# Minibinder variants against a Bacillota phosphopantetheine attachment protein

Target, phosphopantetheine attachment protein: MNETELAIYDYIRINFEIDDDPDFTPDVNLFDYGFVDSLGATEILMFVEQNWNIAITQADLTLYPMNSVREIAGVVSKKLRG

Starting binder: MKMTKEKSDEVFEALKRWIREEKPSYGELRKALYEVEDEYGEDAVSGEIVFYLFLDVLRAYAAAQ

The two are predicted to dock like this:
């Protein structure tokens, strides 16, 4: 995991109280496994915007999959480049 | 129940008023939002509308702090 992925992973683990669950990996679909619900998704989005000082638009949400830690981090890196 | 865009707008205005007038804690806000999700979040279309509603509410809450 890179630093961006680790930050998102740790936020989700702490905020949703996920302890030592082997299914909680950077690649897991967070919604299909039930780790994150609609409210949780909005909380993650706000954390990401605040932690990296970026704006994630409706266009971004439509264009890019953000169902896993790795996918969300990919969007963050994309927004930081530009 | 199904969430419609019209109902979502109504819910948003009610929650925004509640935030302004009652100044709930974040915990109280989360509880209220989970109640909305339980009532309206039963299909994919409703779930998408609920997601954007929650985003708007959380942004409004943050701005009111």
């Amino acid at each position: 995991m890179n630093e961006t992925e680790l930050a998102i992973y740790d936020y989700i683990r702490i905020n949703f109280e996920i302890d030592d669950d082997p299914d909680f990996t950077p690649d897991v679909n967070l919604f299909d496994y039930g780790f994150v619900d609609s409210l949780g998704a909005t909380e993650i989005l706000m954390f990401v915007e605040q932690n990296w000082n970026i704006a994630i638009t409706q266009a971004d949400l439509t264009l890019y999959p953000m169902n896993s830690v790795r996918e969300i981090a990919g969007v963050v890196s994309k927004k930081l480049r530009g | 129940m199904k969430m419609t865009k019209e109902k979502s707008d109504e819910v948003f205005e009610a929650l925004k008023r509640w935030i302004r007038e009652e100044k709930p804690s974040y915990g109280e806000l989360r509880k209220a939002l989970y109640e909305v999700e339980d009532e309206y979040g039963e299909d994919a279309v409703s779930g998408e509308i609920v997601f954007y509603l929650f985003l708007d509410v959380l942004r409004a809450y943050a701005a009111a702090q």

All structures and binding effects described here were computed, not measured.

## Y52V, F54R and L58F

On binder helix 3, Y52 touched target Q58 and L61, F54 met target L39 and T42, and L58 lay against target T42, E43 and M46. Predicted binding after these mutations was much weaker than for the starting parent. The variant had no reliable pose, and no single mutation could be blamed.

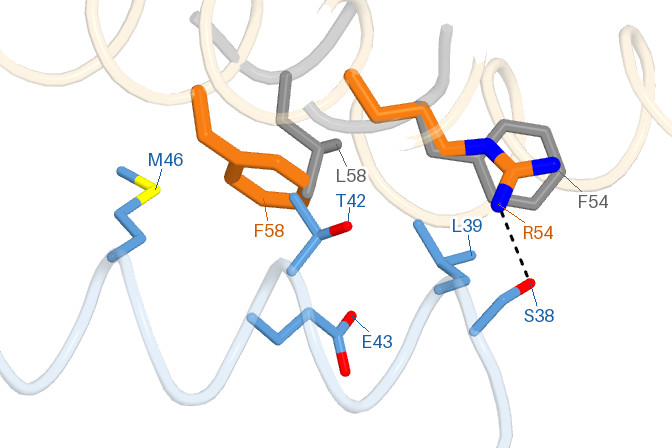
L58F and F54R, with old side chains in gray, new ones in orange, and target S38, L39, T42, E43 and M46 in blue. Only one of the repeated predictions is pictured each time, with dashes for its possible hydrogen bonds; some don't hold up in repeat predictions, and the text doesn't count them.

## Y34K, F51W and L58F

Y34, on binder helix 2, hydrogen-bonded to target D37 and touched target L39. On helix 3, F51 covered target A41, T42 and L61, and L58 met target T42, E43 and M46. Versus the parent, this variant was probably the weaker binder. Its placement was uncertain, leaving the cause unresolved.

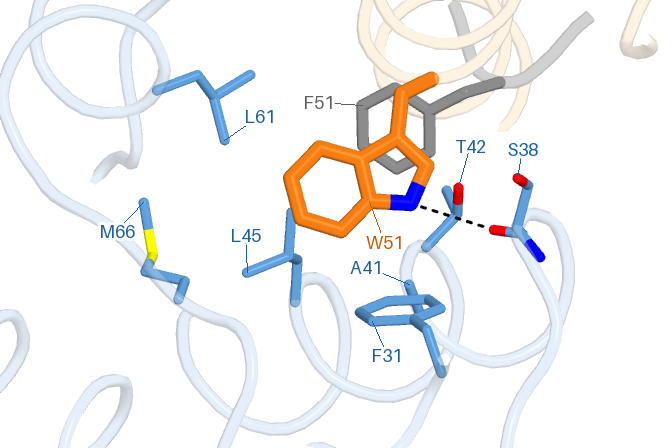
F51W among target A41, T42, L45 and L61.

## Y34R

Arginine replaced the binder tyrosine that contacted target D37 and L39. The predicted effect on affinity was beneficial, and the variant became the parent. R34 formed a salt bridge with target D37 while staying against target L39. Binder E37 gained a hydrogen bond to the backbone of target L39, and the binder's G47 backbone gained one to target S38. Charge pairing and these neighboring bonds plausibly helped in this background.

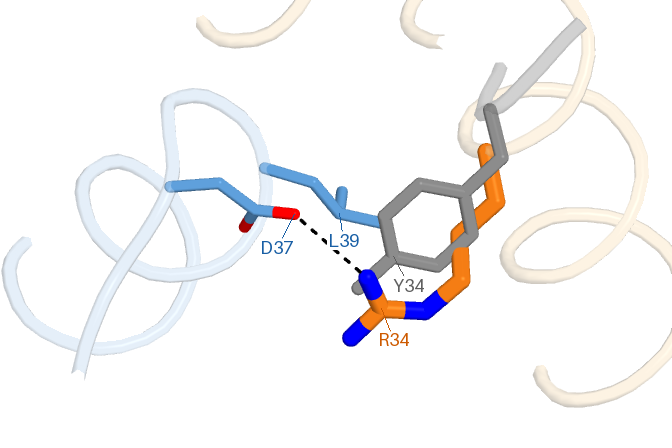
Y34R beside target D37 and L39.

## F54H

Binder F54 rested on target S38, L39 and T42. Modelled binding after F54H was weaker. Histidine still reached target L39 and T42, but target S38 lost both the ring contact and its hydrogen bond with binder G47, which may explain the cost in this parent.

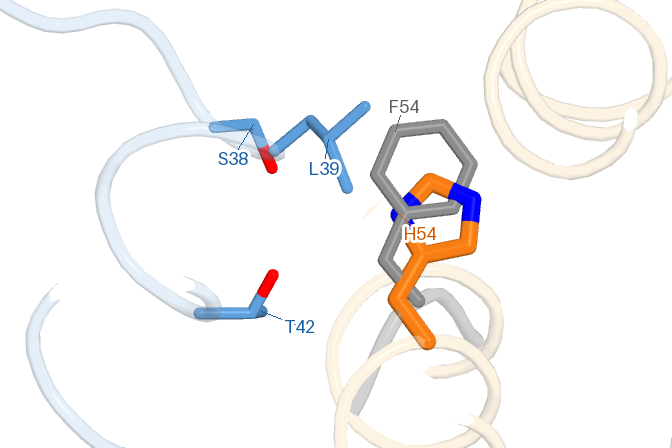
F54H near target S38, L39 and T42.

## R34K, F51Q and L55N

Binder R34 paired with target D37, F51 covered target A41, T42 and L61, and L55, also on helix 3, touched target L45. This variant was probably a far weaker binder than the parent. No dependable pose emerged, though polar amides would be expected to suit this largely nonpolar patch poorly.

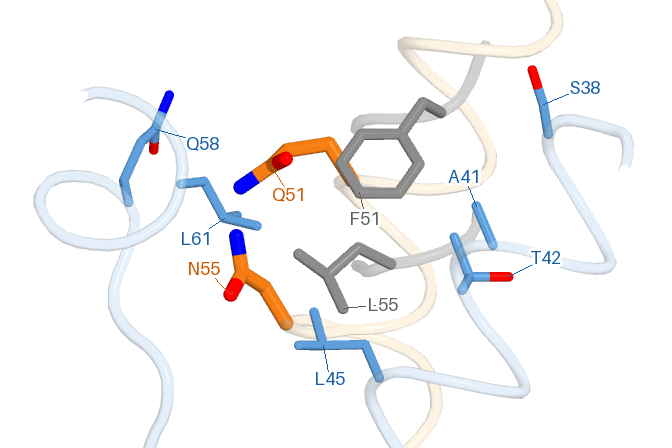
F51Q and L55N laid onto the parent's pose, near target A41, T42, L45 and L61.

## F51W and R59E

Binder F51 sat against target A41, T42 and L61. Farther along helix 3, R59 formed a salt bridge with target E49 and a hydrogen bond to the backbone of target I56. The computed effect on affinity was strongly detrimental. The complex could not be modelled with confidence, so charge repulsion and crowding by tryptophan remained only possibilities.

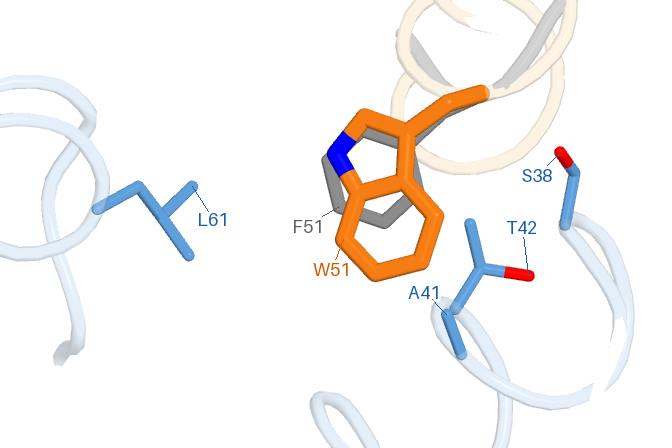
F51W laid onto the parent's pose, near target A41, T42 and L61.

## L55W, L58T and R59N

Binder L55 touched target L45, L58 met target T42, E43 and M46, and R59 engaged target E49 and I56. Binding after these mutations was predicted to be much weaker. There was no trustworthy pose to separate the effects of added bulk, reduced hydrophobic surface and lost charge.

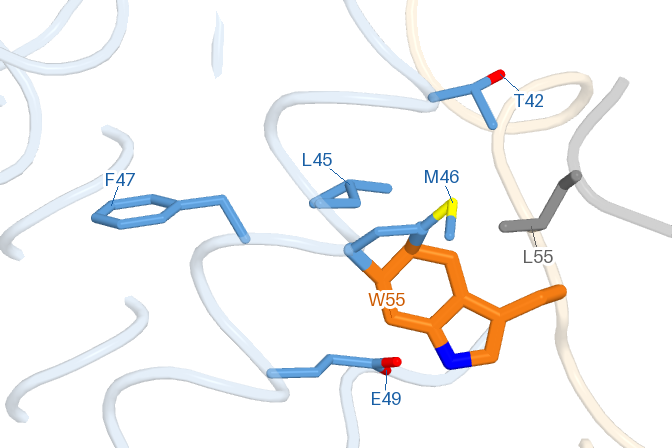
L55W near target T42, L45, M46 and E49.

## V45E and F54Q

On binder helix 3, V45 had no consistent target contact, while F54 touched target S38, L39 and T42. Against the parent, the variant was likely the weaker binder. Q54 reached only target L39, and the hydrogen bonds gained with Y34R disappeared. Losing the ring may have outweighed new contacts from binder F51 to target L45 and binder L55 to target T42, although V45E could also have contributed.

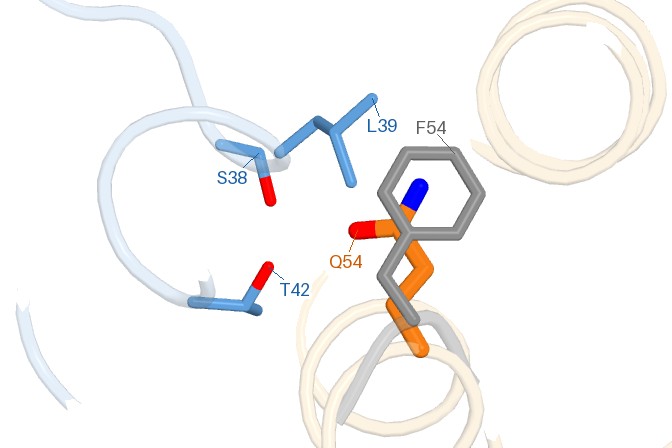
F54Q near target S38, L39 and T42.

## R34V, F51S and L55Q

Binder R34 bridged to target D37, while F51 and L55 together covered target A41, T42, L45 and L61. The expected effect on affinity was detrimental. V34 only grazed target L39, S51 hardly reached target T42, and Q55 lay against that threonine instead of target L45. Binder R30 picked up a salt bridge to target D37, apparently too little to offset the lost hydrophobic contact.

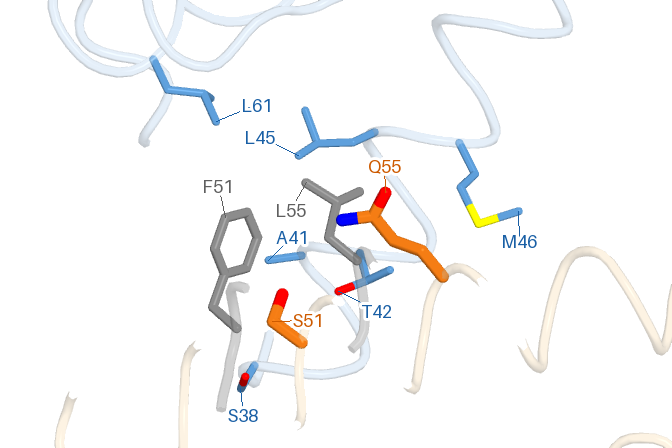
F51S and L55Q near target A41, T42, L45 and L61.

## R20K, R34Y and F54H

R20, on binder helix 1, had no lasting target contact. R34 paired with target D37, and F54 touched target S38, L39 and T42. Predicted binding after these mutations was stronger, and all three were carried forward.

Y34 again hydrogen-bonded to target D37, H54 touched only target L39, and K20 had no steady partner. Binder L55 gained contact with target T42 and M46, R30 shifted its packing from target E43 to L39, and binder E37 no longer sat close to the like-charged target D37. Better packing and less repulsion may have helped. Because F54H alone had been unfavorable and R34Y undid a favorable mutation, the benefit seemed to depend on the combination.

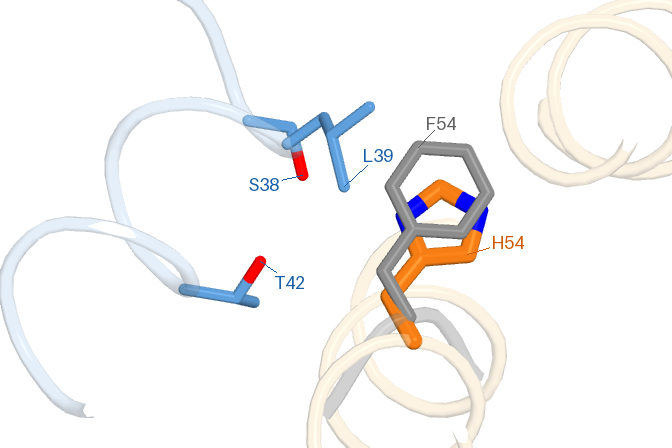
F54H beside target S38, L39 and T42.

## G47K and A62S

On binder helix 3, G47 had no steady target contact in this parent, and A62 only brushed target M46 and Q50. The variant was probably the stronger binder, and it became the parent. S62 hydrogen-bonded to target Q50, while K47 found no regular partner. A small hydroxyl meeting an amide offered the simplest explanation, but neither mutation was tested alone.

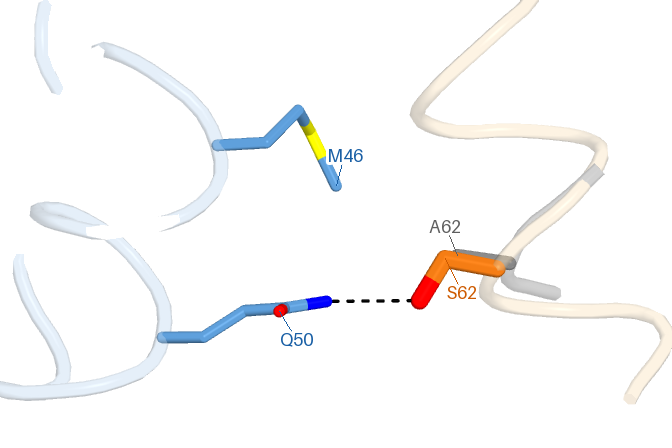
A62S beside target M46 and Q50.

## F51S

Binder F51 now lay against target T42 and L45. The predicted effect of serine on affinity was severely detrimental. S51 scarcely reached target T42, binder Y52 lost target L61, and binder L55 lost target L45. The ring therefore seemed both to bury nonpolar surface and to keep its neighbors seated.

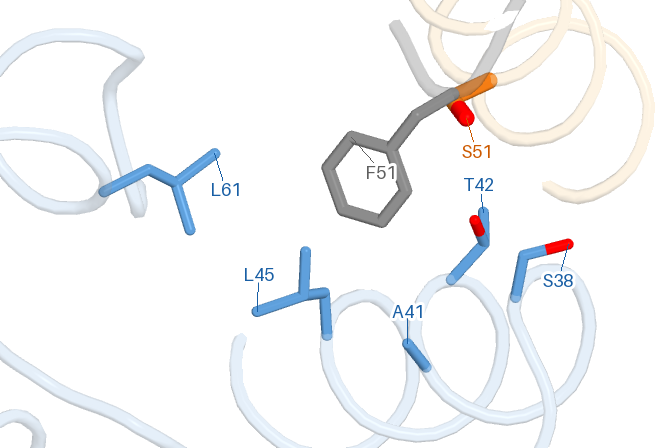
F51S near target T42, L45 and L61.

## R59P

Binder R59 touched target M46, paired with target E49 and hydrogen-bonded to the backbone of target I56. Computed binding after R59P was far weaker. No reliable pose was obtained, but proline cannot supply either polar interaction and probably distorted helix 3 as well.

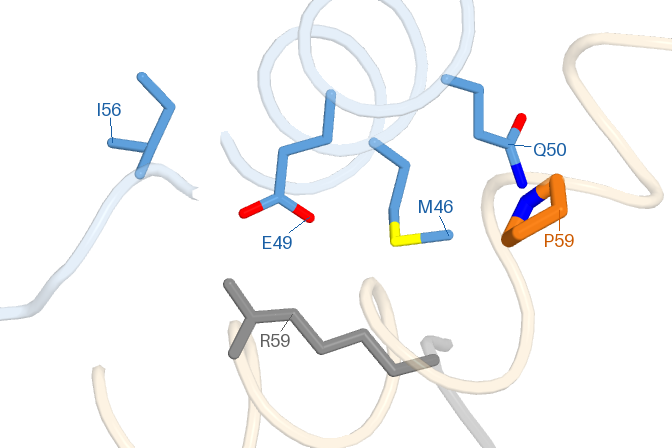
R59P laid onto the parent's pose, near target M46, E49 and I56.

## Y34R and Y52I

Binder Y34 contacted target D37 and L39, and Y52 rested on target Q58 and L61. Versus the parent, this variant was probably a much weaker binder. R34 restored the salt bridge to target D37, whereas I52 barely reached the tyrosine's former partners. Lost reach at position 52 was the likelier cause, though arginine at 34 may not have suited this parent.

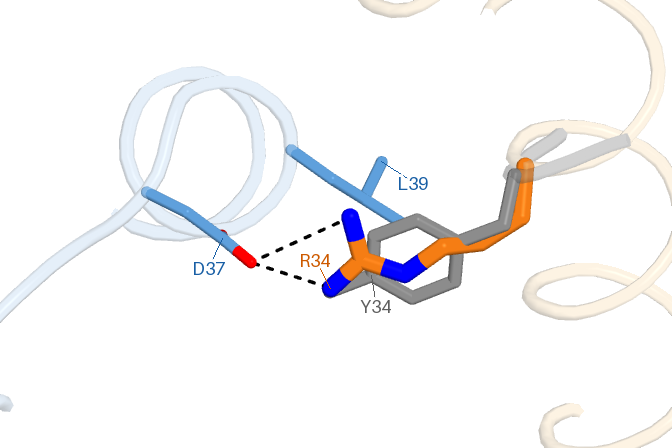
Y34R near target D37 and L39.

## L58E

Binder L58 lay across target T42, E43 and M46. The modelled effect of glutamate on affinity was strongly detrimental. E58 gave up that packing and placed a negative charge near target E43, while binder L55 lost target M46. Repulsion probably compounded the loss of hydrophobic contact.

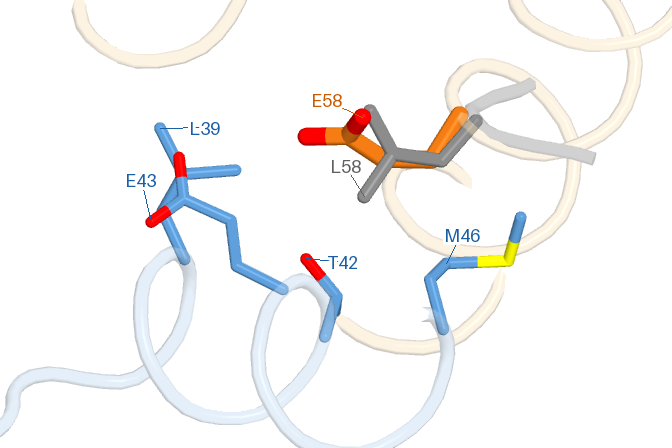
L58E near target T42, E43 and M46.

## L58I

The same binder leucine, against target T42, E43 and M46, was exchanged for its isomer. Binding after L58I was predicted to be weaker. I58 kept only target M46, which binder L55 no longer touched. Branching closer to the backbone apparently fitted less well despite similar hydrophobicity.

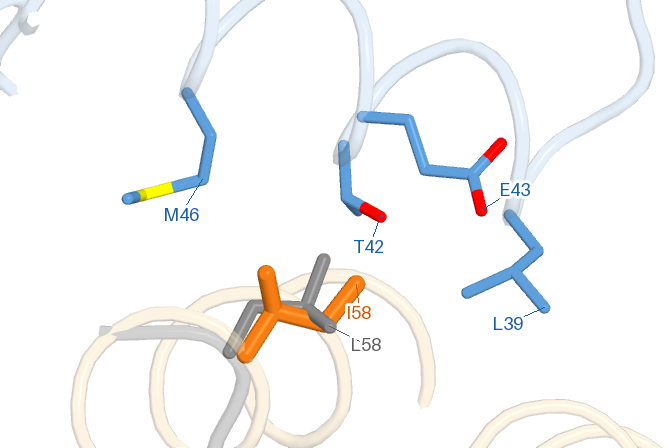
L58I near target T42, E43 and M46.

## L58F

An aromatic ring replaced binder L58 over target T42, E43 and M46. The variant was likely a weaker binder than the parent. F58 kept those contacts and added target L39, but binder L55 again lost target M46. The larger side chain may have gained contact at its neighbor's expense.

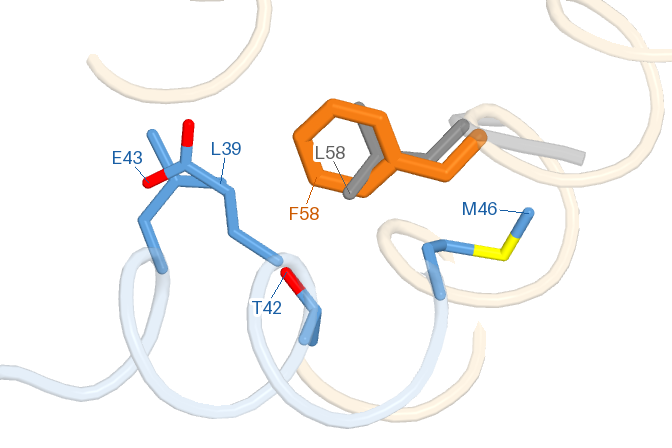
L58F near target L39, T42, E43 and M46.

## The design carrying R20K, G47K, F54H and A62S

The best design overall came from the G47K and A62S variant. It was predicted to bind far better than the start, with a confidently modelled interface.

Its sequence: MKMTKEKSDEVFEALKRWIKEEKPSYGELRKALYEVEDEYGEDAVSKEIVFYLHLDVLRAYSAAQ

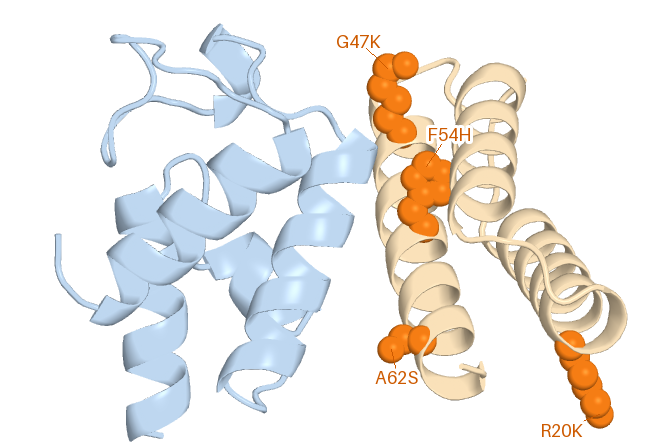
The final complex, with the target in pale blue, the binder in pale orange, and side chains that differ from the start as orange spheres.

## What the predictions favored

The predictions favored a hydrophobic face on binder helix 3, with F51, L55 and L58 covering target T42, L45 and M46, and Y52 reaching target Q58 and L61. Single mutations supported phenylalanine at 51 and leucine specifically at 58. Support for Y52 and L55 came only from combined mutations.

Polar partners surrounded this face: binder R59 for target E49 and the I56 backbone, S62 for target Q50, and Y26 and R30 for target E43. Binder L33 lay against target L39 but, like Y26 and R30, was never varied. Positions 34 and 54 depended on context. Tyrosine or arginine at 34 could engage target D37, and a ring at 54 covered target L39, with Y34 and H54 paired in the best design.

The predictions argued against serine at binder position 51, proline at 59, and an acidic, β-branched or aromatic side chain at 58. Combinations that put tryptophan at 51 or 55, shortened 52, made 55 polar or removed the positive charge at 59 were also disfavored.